Mutations in an antibody Fv modelled against an Enterococcus PTS EIIB protein

The target is a PTS EIIB type-2 domain-containing protein from Enterococcus, and the sequence used may be a single domain of it. The site combines polar loops, a largely hydrophobic strand and neighbouring helices, with several aspartates around its edge.

Target sequence: MIMEKKNILVVCGNGAATSTMVLQTLKEMFDEKGVRVELAQKKVQEVNELIKDDYYDMVVSTSGTDFVNPHSIPVFSGVPLLTGLGKEQMLDDVLAALK

Starting Fv: VH: QVQLTESGPGLVAPSQSLSITCTVSGFSLTEYDVHWVRQPPGKGLEWLVVIGASGNAYYNSALKSRLSISKDNSKSQVFLKMNSLQTDDTAMYYCARSIGLLYWGQGTTLTVSS VL: DIELTQSPATLSVTPGDSVSLSCRASQSLRITVHWYQQKSHESPRLLIKYASILESGIPSRFSGSGSGTDFTLSINSVETEDFGMYFCQQHQGLSTTFGGGTKLEIK

Here is the predicted structure of the unmutated complex.
């Protein structure tokens, strides 16, 4: 089985500490599960332009989830990673959606 | 204990405007998007509008000229206005929270009648 | 705008039957389709997210499959509490939409 690298767009409208927490939590989970990913952090204002192309496999956002999304890229809220509420379920759903 | 509760006027005359409020608890409006969906009696679900965590709104194109949405983050309230009501706007109006709409309010009935 | 066409409009079955409900999209949605159940006088209830992910607390007799334009909700061995309306939804684009629904009713 060839493990194809997944490209994940991570969107935070908050400060640098919040962004670091979200990226680190996702990276640790993907490392633990053996999923090859590239995490690209961008600002919420950049998302609609970036997802005009069918490049990203998923978006994780702490700044809402309703983007102009012509390729129907799966979009998940990253808020559970900040609050801890529903974190494990959110991470399980993220993994399931990348299969 | 995520909760959404709709409140509205119940009965409105044709040509007048609807104003309904969704009051939320258990989450912040700065973190999650809120949708409005309506359902005429005996019919399917019709999506109306979303207001995003950032405050941007996206409207059902067929209804865009008559709809407006706003929110007050500090009061945990989302406000929907619909102008120029007609009898076929009679429906149950729901607010719901995004990511698959897992959390729905109980709905509020609007009847448009003379 | 993306259209979702659900079929059949009505499905009459006996409890214990296994059934499949169809949702067809006018454009590819990858896996971004969600399924809801609605019983009389209740708000819709999320069953399946992203085509195949069962929401927590939903019975395992429900399952979802499909990608692209053709999506299926399956109920293995229908129970009496399953009768009601079923809707598919896409909501990741500008034109967030629901399908027209399938009524699951007792034969």
């Amino acid at each position: 089985m060839i493990m194809e690298k997944k490209n994940i767009l991570v969107v935070c409208g908050n400060g640098a500490a919040t962004s670091t927490m979200v990226l680190q939590t996702l990276k640790e989970m993907f490392d633990e599960k053996g999923v090859r990913v590239e995490l690209a952090q961008k600002k919420v204002q950049e998302v609609n332009e970036l997802i005009k192309d069918d490049y990203y496999d998923m978006v994780v956002s702490t700044s809402g989830t309703d983007f102009v999304n012509p390729h129907s890229i799966p979009v998940f809220s990253g808020v559970p990673l900040l609050t801890g509420l529903g974190k494990e379920q959110m991470l399980d759903d993220v993994l399931a959606a990348l299969k | 204990q995520v909760q959404l509760t709709e409140s509205g006027p119940g009965l409105v005359a044709p040509s007048q405007s609807l104003s309904i409020t969704c009051t939320v608890s258990g989450f912040s409006l700065t973190e999650y998007d809120v949708h409005w969906v309506r359902q005429p009696p005996g019919k399917g679900l019709e999506w109306l509008v979303v207001i995003g965590a950032s405050g941007n709104a996206y409207y059902n194109s067929a209804l865009k000229s008559r709809l407006s949405i706003s929110k007050d983050n500090s009061k945990s309230q989302v406000f929907l206005k619909m102008n120029s009501l007609q009898t076929d706007d009679t429906a149950m109006y729901y607010c719901a929270r995004s990511i698959g709409l897992l959390y729905w309010g109980q709905g509020t009935t609007l009847t448009v009648s003379s | 705008d993306i259209e979702l066409t659900q079929s059949p409009a009505t499905l009459s079955v006996t409890p214990g039957d296994s059934v499949s409900l169809s949702c067809r999209a006018s454009q590819s949605l990858r896996i971004t389709v969600h399924w809801y159940q609605q019983k009389s006088h209740e708000s819709p209830r999320l069953l399946i997210k992203y085509a195949s992910i069962l929401e927590s607390g939903i019975p395992s007799r429900f399952s979802g499959s499909g990608s692209g334009t053709d999506f299926t909700l399956s109920i293995n061995s229908v129970e009496t509490e399953d009768f009601g309306m079923y809707f598919c939804q896409q909501h990741q684009g500008l034109s967030t939409t629901f399908g027209g629904g399938t009524k699951l009713e007792i034969k």

None of these antibodies has been made or assayed; all structures and binding effects are computed. Numbering runs sequentially along each chain and follows no antibody scheme. Binder residues are marked heavy or light, and all others belong to the target. Each round mutates the best design so far, called the template.

In the starting model, heavy Asp33, Val50, Tyr58 and Ile99 and light Leu94 meet the target loop from Gly64 to Val68, while heavy Glu31 and Tyr32 rest on Val79. Light Ile31, Thr32 and Tyr50 follow the stretch from Ser72 to Phe76, and light Ile53 lies along the helix bearing Ala96 and Ala97. Salt bridges join light Arg30 to Asp54 and light Lys49 to Asp93.

Round 1 makes light I31M in CDR-L1, where the isoleucine sits against Pro74 and Ala97. The mutation is expected to reduce affinity greatly. The variant cannot be placed reliably on the target, so its contacts are unknown. A compact, branched side chain may suit this hydrophobic spot better than a longer, flexible one.

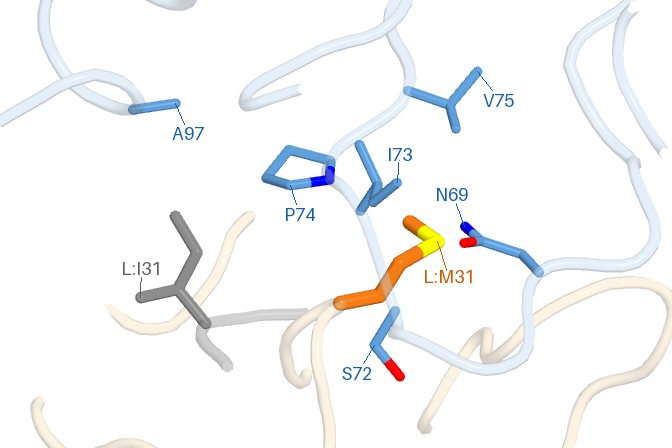
Light I31M overlaid on the template's pose near target Pro74 and Ala97, with the old side chain gray, the new one orange and target residues blue. Throughout, dashed lines are the polar contacts of just the one model drawn; the description keeps to bonds found in a majority of the models.

Round 2 combines heavy Y32G + Y58D, replacing tyrosines that contact Val79 from CDR-H1 and Val68 from CDR-H2. The pair is predicted to impair binding severely. The Fv shifts, leaving heavy Gly32 and Asp58 just brushing Glu88 and Leu85, and heavy Asp33 loses its hydrogen bonds to Thr65 and Asp66. Removing aromatic packing probably unseats the heavy chain, though either mutation could be responsible.

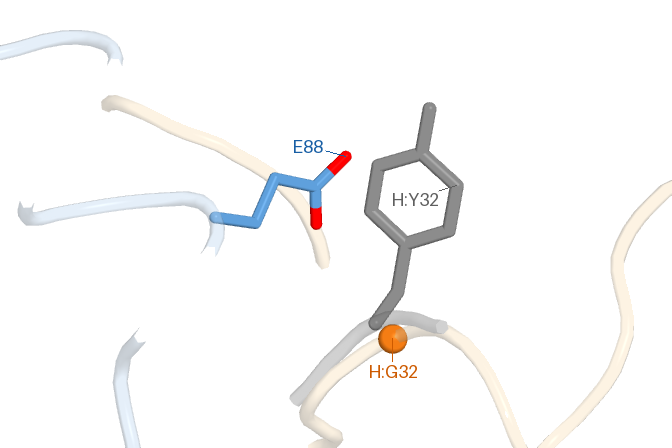
Heavy Y32G and target Glu88, with the template overlaid on the variant's pose.

Round 3 introduces light Q92S + L94R in CDR-L3. The glutamine only grazes Asn69, and the leucine lies against Val68. This change is expected to enhance affinity, and both mutations enter the template. Light Ser92 hydrogen-bonds to the Asn69 backbone, and light Arg94 keeps the Val68 contact. Nearby, light Arg30 gains packing and a hydrogen bond at His71, and light Thr32 settles against Ser72. The shorter serine may let the light chain approach more closely, but its share of the gain is not isolated.

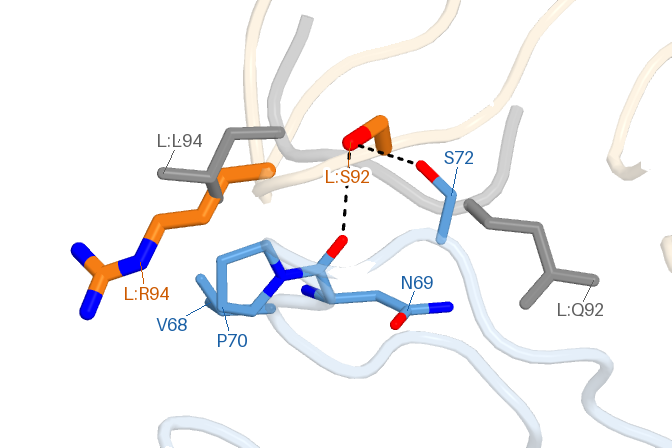
Light Q92S + L94R near target Val68, Asn69 and Ser72, with the template overlaid on the variant's pose.

Round 4 tries light T32R + K49R. The threonine touches Ser72 and hydrogen-bonds to its backbone, while the framework lysine pairs with Asp93. Together they are predicted to impair binding sharply when mutated this way. No dependable pose emerges, so contacts cannot explain the loss. One possibility is that arginine is too bulky for the space the threonine occupies.

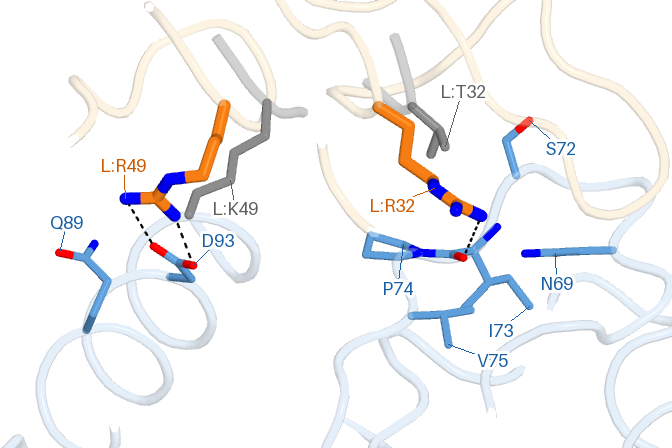
Light T32R + K49R with target Ser72, Pro74, Gln89 and Asp93.

Round 5 applies heavy D33S + light L29N. The CDR-H1 aspartate hydrogen-bonds to the Thr65 side chain and the backbone of Thr65 and Asp66, despite lying near the like charge of Asp66. The CDR-L1 leucine scarcely reaches Ser72. Affinity is expected to be greatly reduced, and the complex cannot be modelled with confidence. Loss of the aspartate's hydrogen bonds is a plausible cause, although the leucine might also support its own loop.

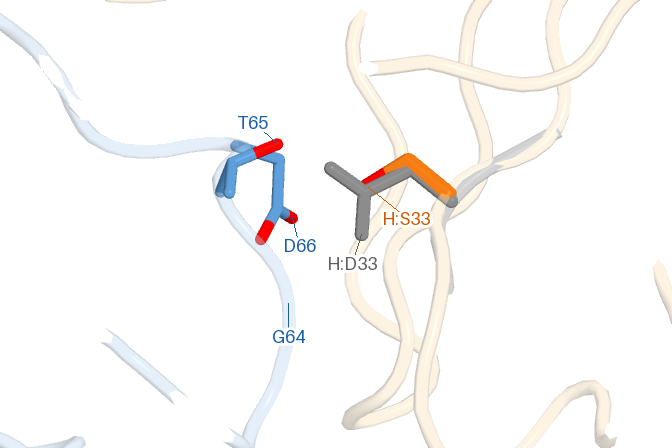
Heavy D33S overlaid on the template's pose beside target Gly64, Thr65 and Asp66.

In round 6, heavy Y58M + light T32R replaces a tyrosine now resting on Asp66 and the threonine bonded to Ser72. The combination is predicted to impair binding markedly. Heavy Met58 hardly meets Asp66, light Arg32 lies against Ser72 and Pro74 without the backbone hydrogen bond, and light Ile53 leaves Ala97. Both variants carrying light Arg32 fare badly, which suggests a preference for a short polar residue, though each has a second mutation.

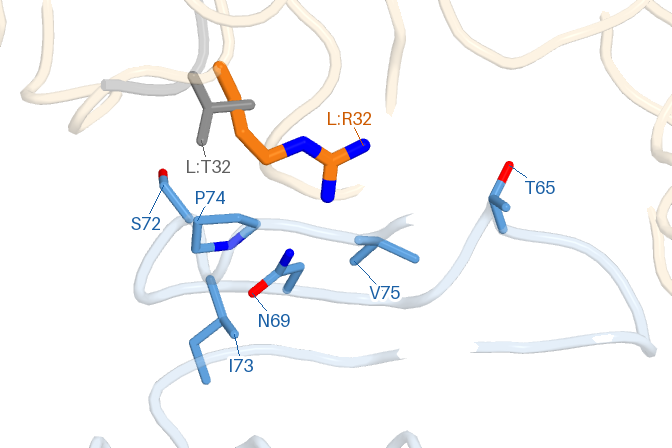
Light T32R with target Asn69, Ser72, Pro74 and Val75.

Round 7 pairs light K49R + S92P, altering the residues that bond to Asp93 and the Asn69 backbone. The pair is expected to reduce affinity. Light Arg49 preserves the salt bridge, whereas light Pro92 trades the hydrogen bond for contact with Val75. Light Thr32 also loses its bond to Ser72, and light Arg30 moves its packing from His71 to Ile73. Proline, which has neither a hydroxyl nor a backbone NH, seems the likelier source of the disturbance.

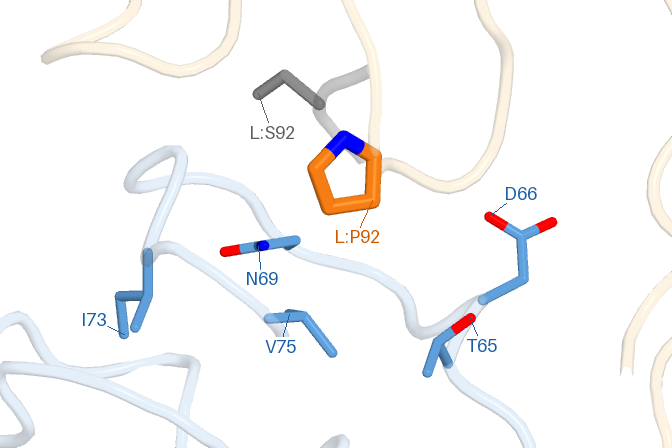
Light S92P near target Asn69, Ile73 and Val75, with the template overlaid on the variant's pose.

Round 8 makes heavy T30S + light Y50I. The threonine has only marginal contact with Thr62; the CDR-L2 tyrosine covers Pro74 and Phe76 and hydrogen-bonds to the Val75 backbone. Binding is predicted to be strongly impaired. Heavy Ser30 makes no lasting contact, and light Ile50 touches Phe76 and Ala97 but lacks the Val75 bond. Light Arg30 also loses its bond to His71. The loss probably reflects tyrosine's ability to supply a broad ring and a hydroxyl together.

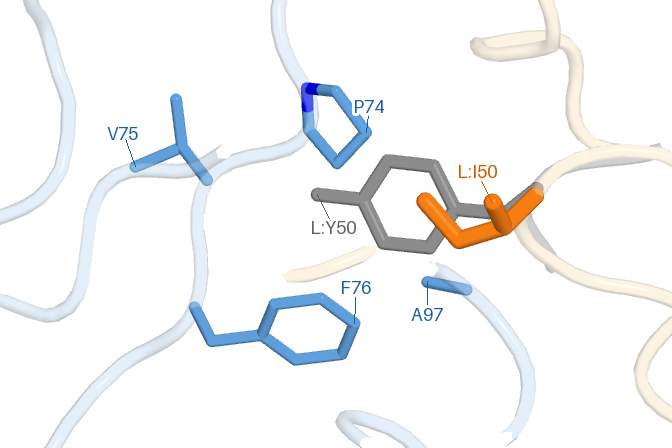
Light Y50I with target Pro74, Val75, Phe76 and Ala97.

Round 9 examines heavy Y58S + light K49R, at the tyrosine against Asp66 and the lysine paired with Asp93. These mutations are expected to reduce affinity. The salt bridge again survives, but heavy Ser58 barely reaches Asp66, and light Arg30 and Thr32 lose packing on His71 and Ser72. The missing ring may explain this, although a cost from light Arg49 cannot be excluded.

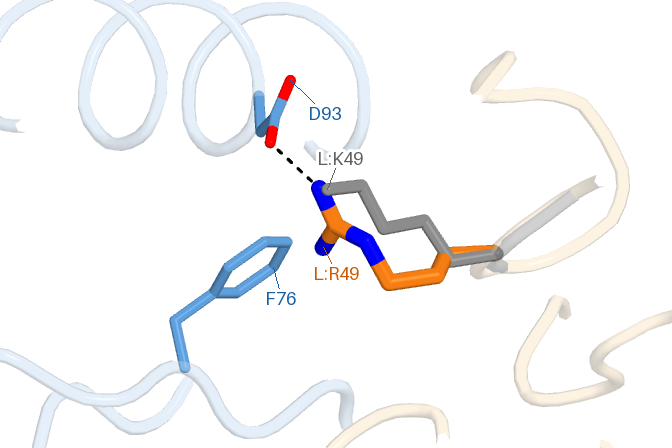
Light K49R with target Phe76 and Asp93.

Round 10 makes heavy E31D. The glutamate rests on Val79, and its backbone hydrogen-bonds to that of Gly64. Predicted binding is essentially unchanged, and the template keeps glutamate. Heavy Asp31 retains the Val79 contact without the Gly64 bond, while light Arg30 picks up contact with Ile73. Either length of acidic side chain appears acceptable here.

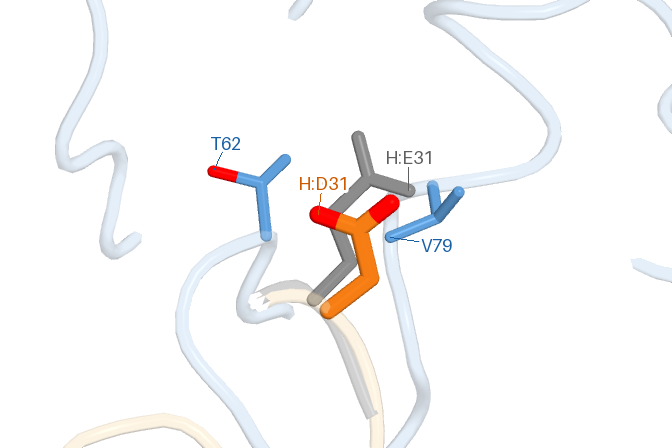
Heavy E31D with target Thr62 and Val79.

Round 11 tries heavy E31K + S54A, changing that same glutamate and a CDR-H2 serine with no persistent target contact. The pair is expected to reduce affinity substantially. The Fv moves, with heavy Lys31 only skimming Glu88 and heavy Ala54 unengaged. Heavy Asp33 no longer presses on Asp66, and light Arg30 releases His71. Since aspartate is tolerated at heavy position 31, charge reversal is a reasonable suspect, but the alanine is not tested alone.

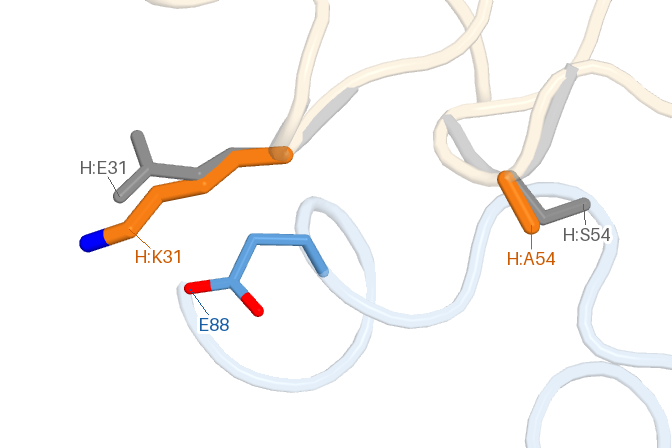
Heavy E31K + S54A and target Glu88, with the template overlaid on the variant's pose.

Round 12 introduces light T32N, replacing the threonine that touches Ser72 and bonds to its backbone. The mutation is predicted to improve binding and joins the template. Light Asn32 keeps the hydrogen bond, and the gains appear in CDR-L3: the light Ser92 backbone bonds to Asn69, and light Arg94 contacts Asp66 and forms a main-chain hydrogen bond with Phe67. Some packing on His71 and Pro74 is lost. Asparagine may hold Ser72 at a spacing that lets the neighbouring loop seat better.

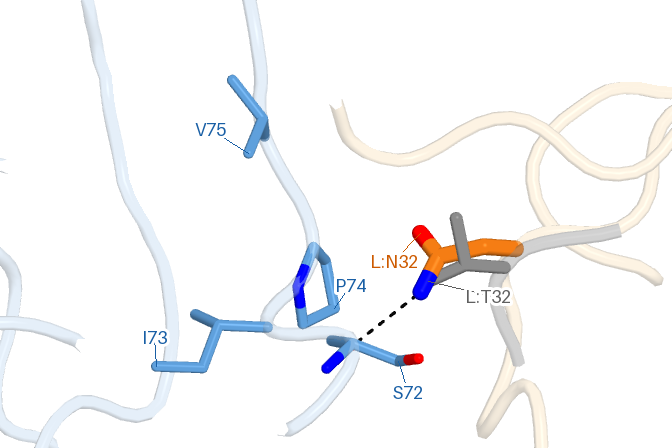
Light T32N with target Ser72, Ile73, Pro74 and Val75.

Round 13 applies light N32S + S56E, at the asparagine bonded to Ser72 and a CDR-L2 serine in faint contact with Gln89. Affinity is expected to be reduced. Light Ser32 still bonds to Ser72, and light Glu56 remains peripheral. Light Tyr50 regains Pro74 and light Ser92 touches Ser72, but the backbone of light Ser92 loses its bond to Asn69. Threonine, asparagine and serine all make the Ser72 bond, so geometry may be what separates them. Added negative charge near an acidic target could also contribute.

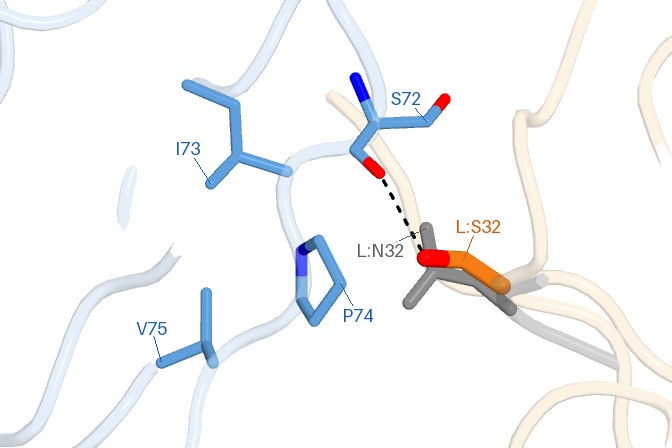
Light N32S with target Ser72, Ile73, Pro74 and Val75.

Round 14 combines heavy S54T + L101P. The serine just grazes Asp66, and the CDR-H3 leucine has no stable target contact. The pair is expected to enhance affinity, and both are carried forward. Heavy Thr54 fits against Val44 and Asp66 and hydrogen-bonds to the latter, as does heavy Asn56. Heavy Ala53 reaches Ser63, and heavy Tyr32 bonds to Ser77. Heavy Asp33 gives up its bond to the Asp66 backbone but escapes the like charge, and light Arg94 loses its Phe67 bond. Threonine's methyl and hydroxyl seem well matched to a valine beside an aspartate, though heavy Pro101, still without steady contact, may help by shaping its loop.

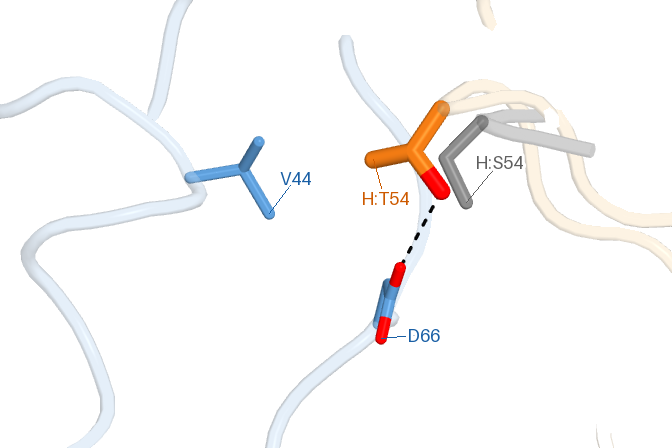
Heavy S54T with target Val44 and Asp66.

Round 15 makes light Y50M + R94E. The tyrosine lies over Val75 and Phe76 and bonds to the Val75 backbone; the arginine contacts Phe67 and now forms a salt bridge with Asp66. The change is predicted to impair binding. Light Met50 touches Pro74 and Phe76 without the hydrogen bond, and light Glu94 rests on Val68 with no salt bridge. Heavy Tyr58 loses its packing on Asp66, and the backbones of light Ser92 and Gly93 lose bonds to Asn69 and Thr65. Repulsion from Asp66 and the missing hydroxyl may both contribute.

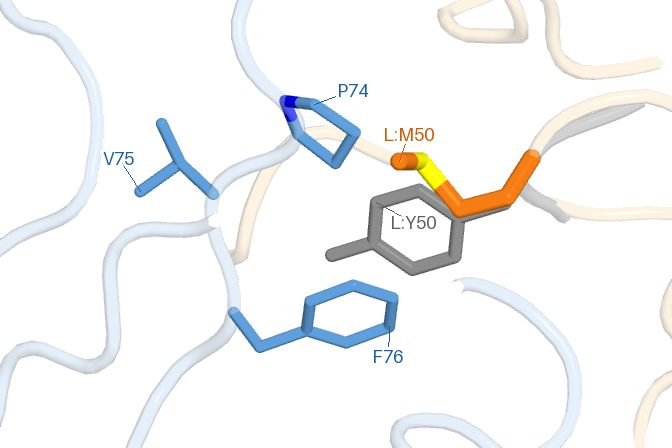
Light Y50M with target Pro74, Val75 and Phe76.

The best design is the round 14 template, carrying heavy S54T + L101P and light T32N + Q92S + L94R. It is predicted to bind far better than the starting Fv, and its interface is modelled with confidence.

Final Fv: VH: QVQLTESGPGLVAPSQSLSITCTVSGFSLTEYDVHWVRQPPGKGLEWLVVIGATGNAYYNSALKSRLSISKDNSKSQVFLKMNSLQTDDTAMYYCARSIGPLYWGQGTTLTVSS VL: DIELTQSPATLSVTPGDSVSLSCRASQSLRINVHWYQQKSHESPRLLIKYASILESGIPSRFSGSGSGTDFTLSINSVETEDFGMYFCQQHSGRSTTFGGGTKLEIK

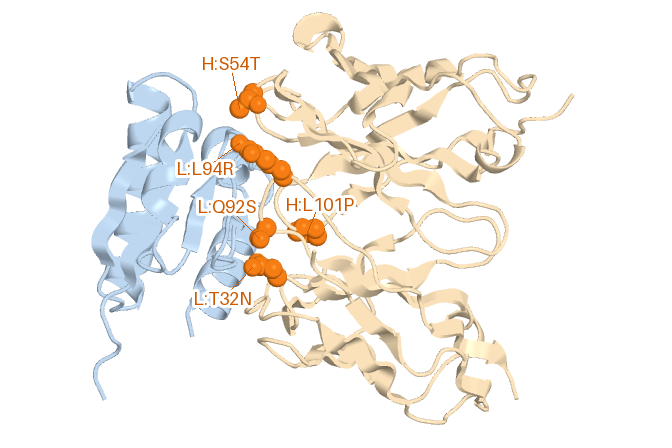
The whole final complex, with the target pale blue, the binder pale orange and side chains that differ from the start as orange spheres.

The predictions favour a binder that surrounds target Asp66 with hydrogen-bond donors and a positive charge, here heavy Thr54, Asn56 and Tyr58 and light Arg94. Exposed loop backbone suits short polar residues: heavy Asp33 at Thr65, light Ser92 at Asn69 and light Asn32 at Ser72. The strand and adjoining helices suit aromatic and branched hydrophobic side chains, namely heavy Tyr32 and Ile99 and light Ile31, Tyr50 and Ile53. At the rim, basic residues at light positions 30 and 49 complement Asp54 and Asp93, and heavy position 31 accepts either acid.

The predictions disfavour methionine at light position 31. On the less certain evidence of paired mutations, they also argue against removing the interface tyrosines or heavy Asp33, placing arginine at light position 32 or proline at light position 92, and reversing the charge of heavy Glu31 or light Arg94.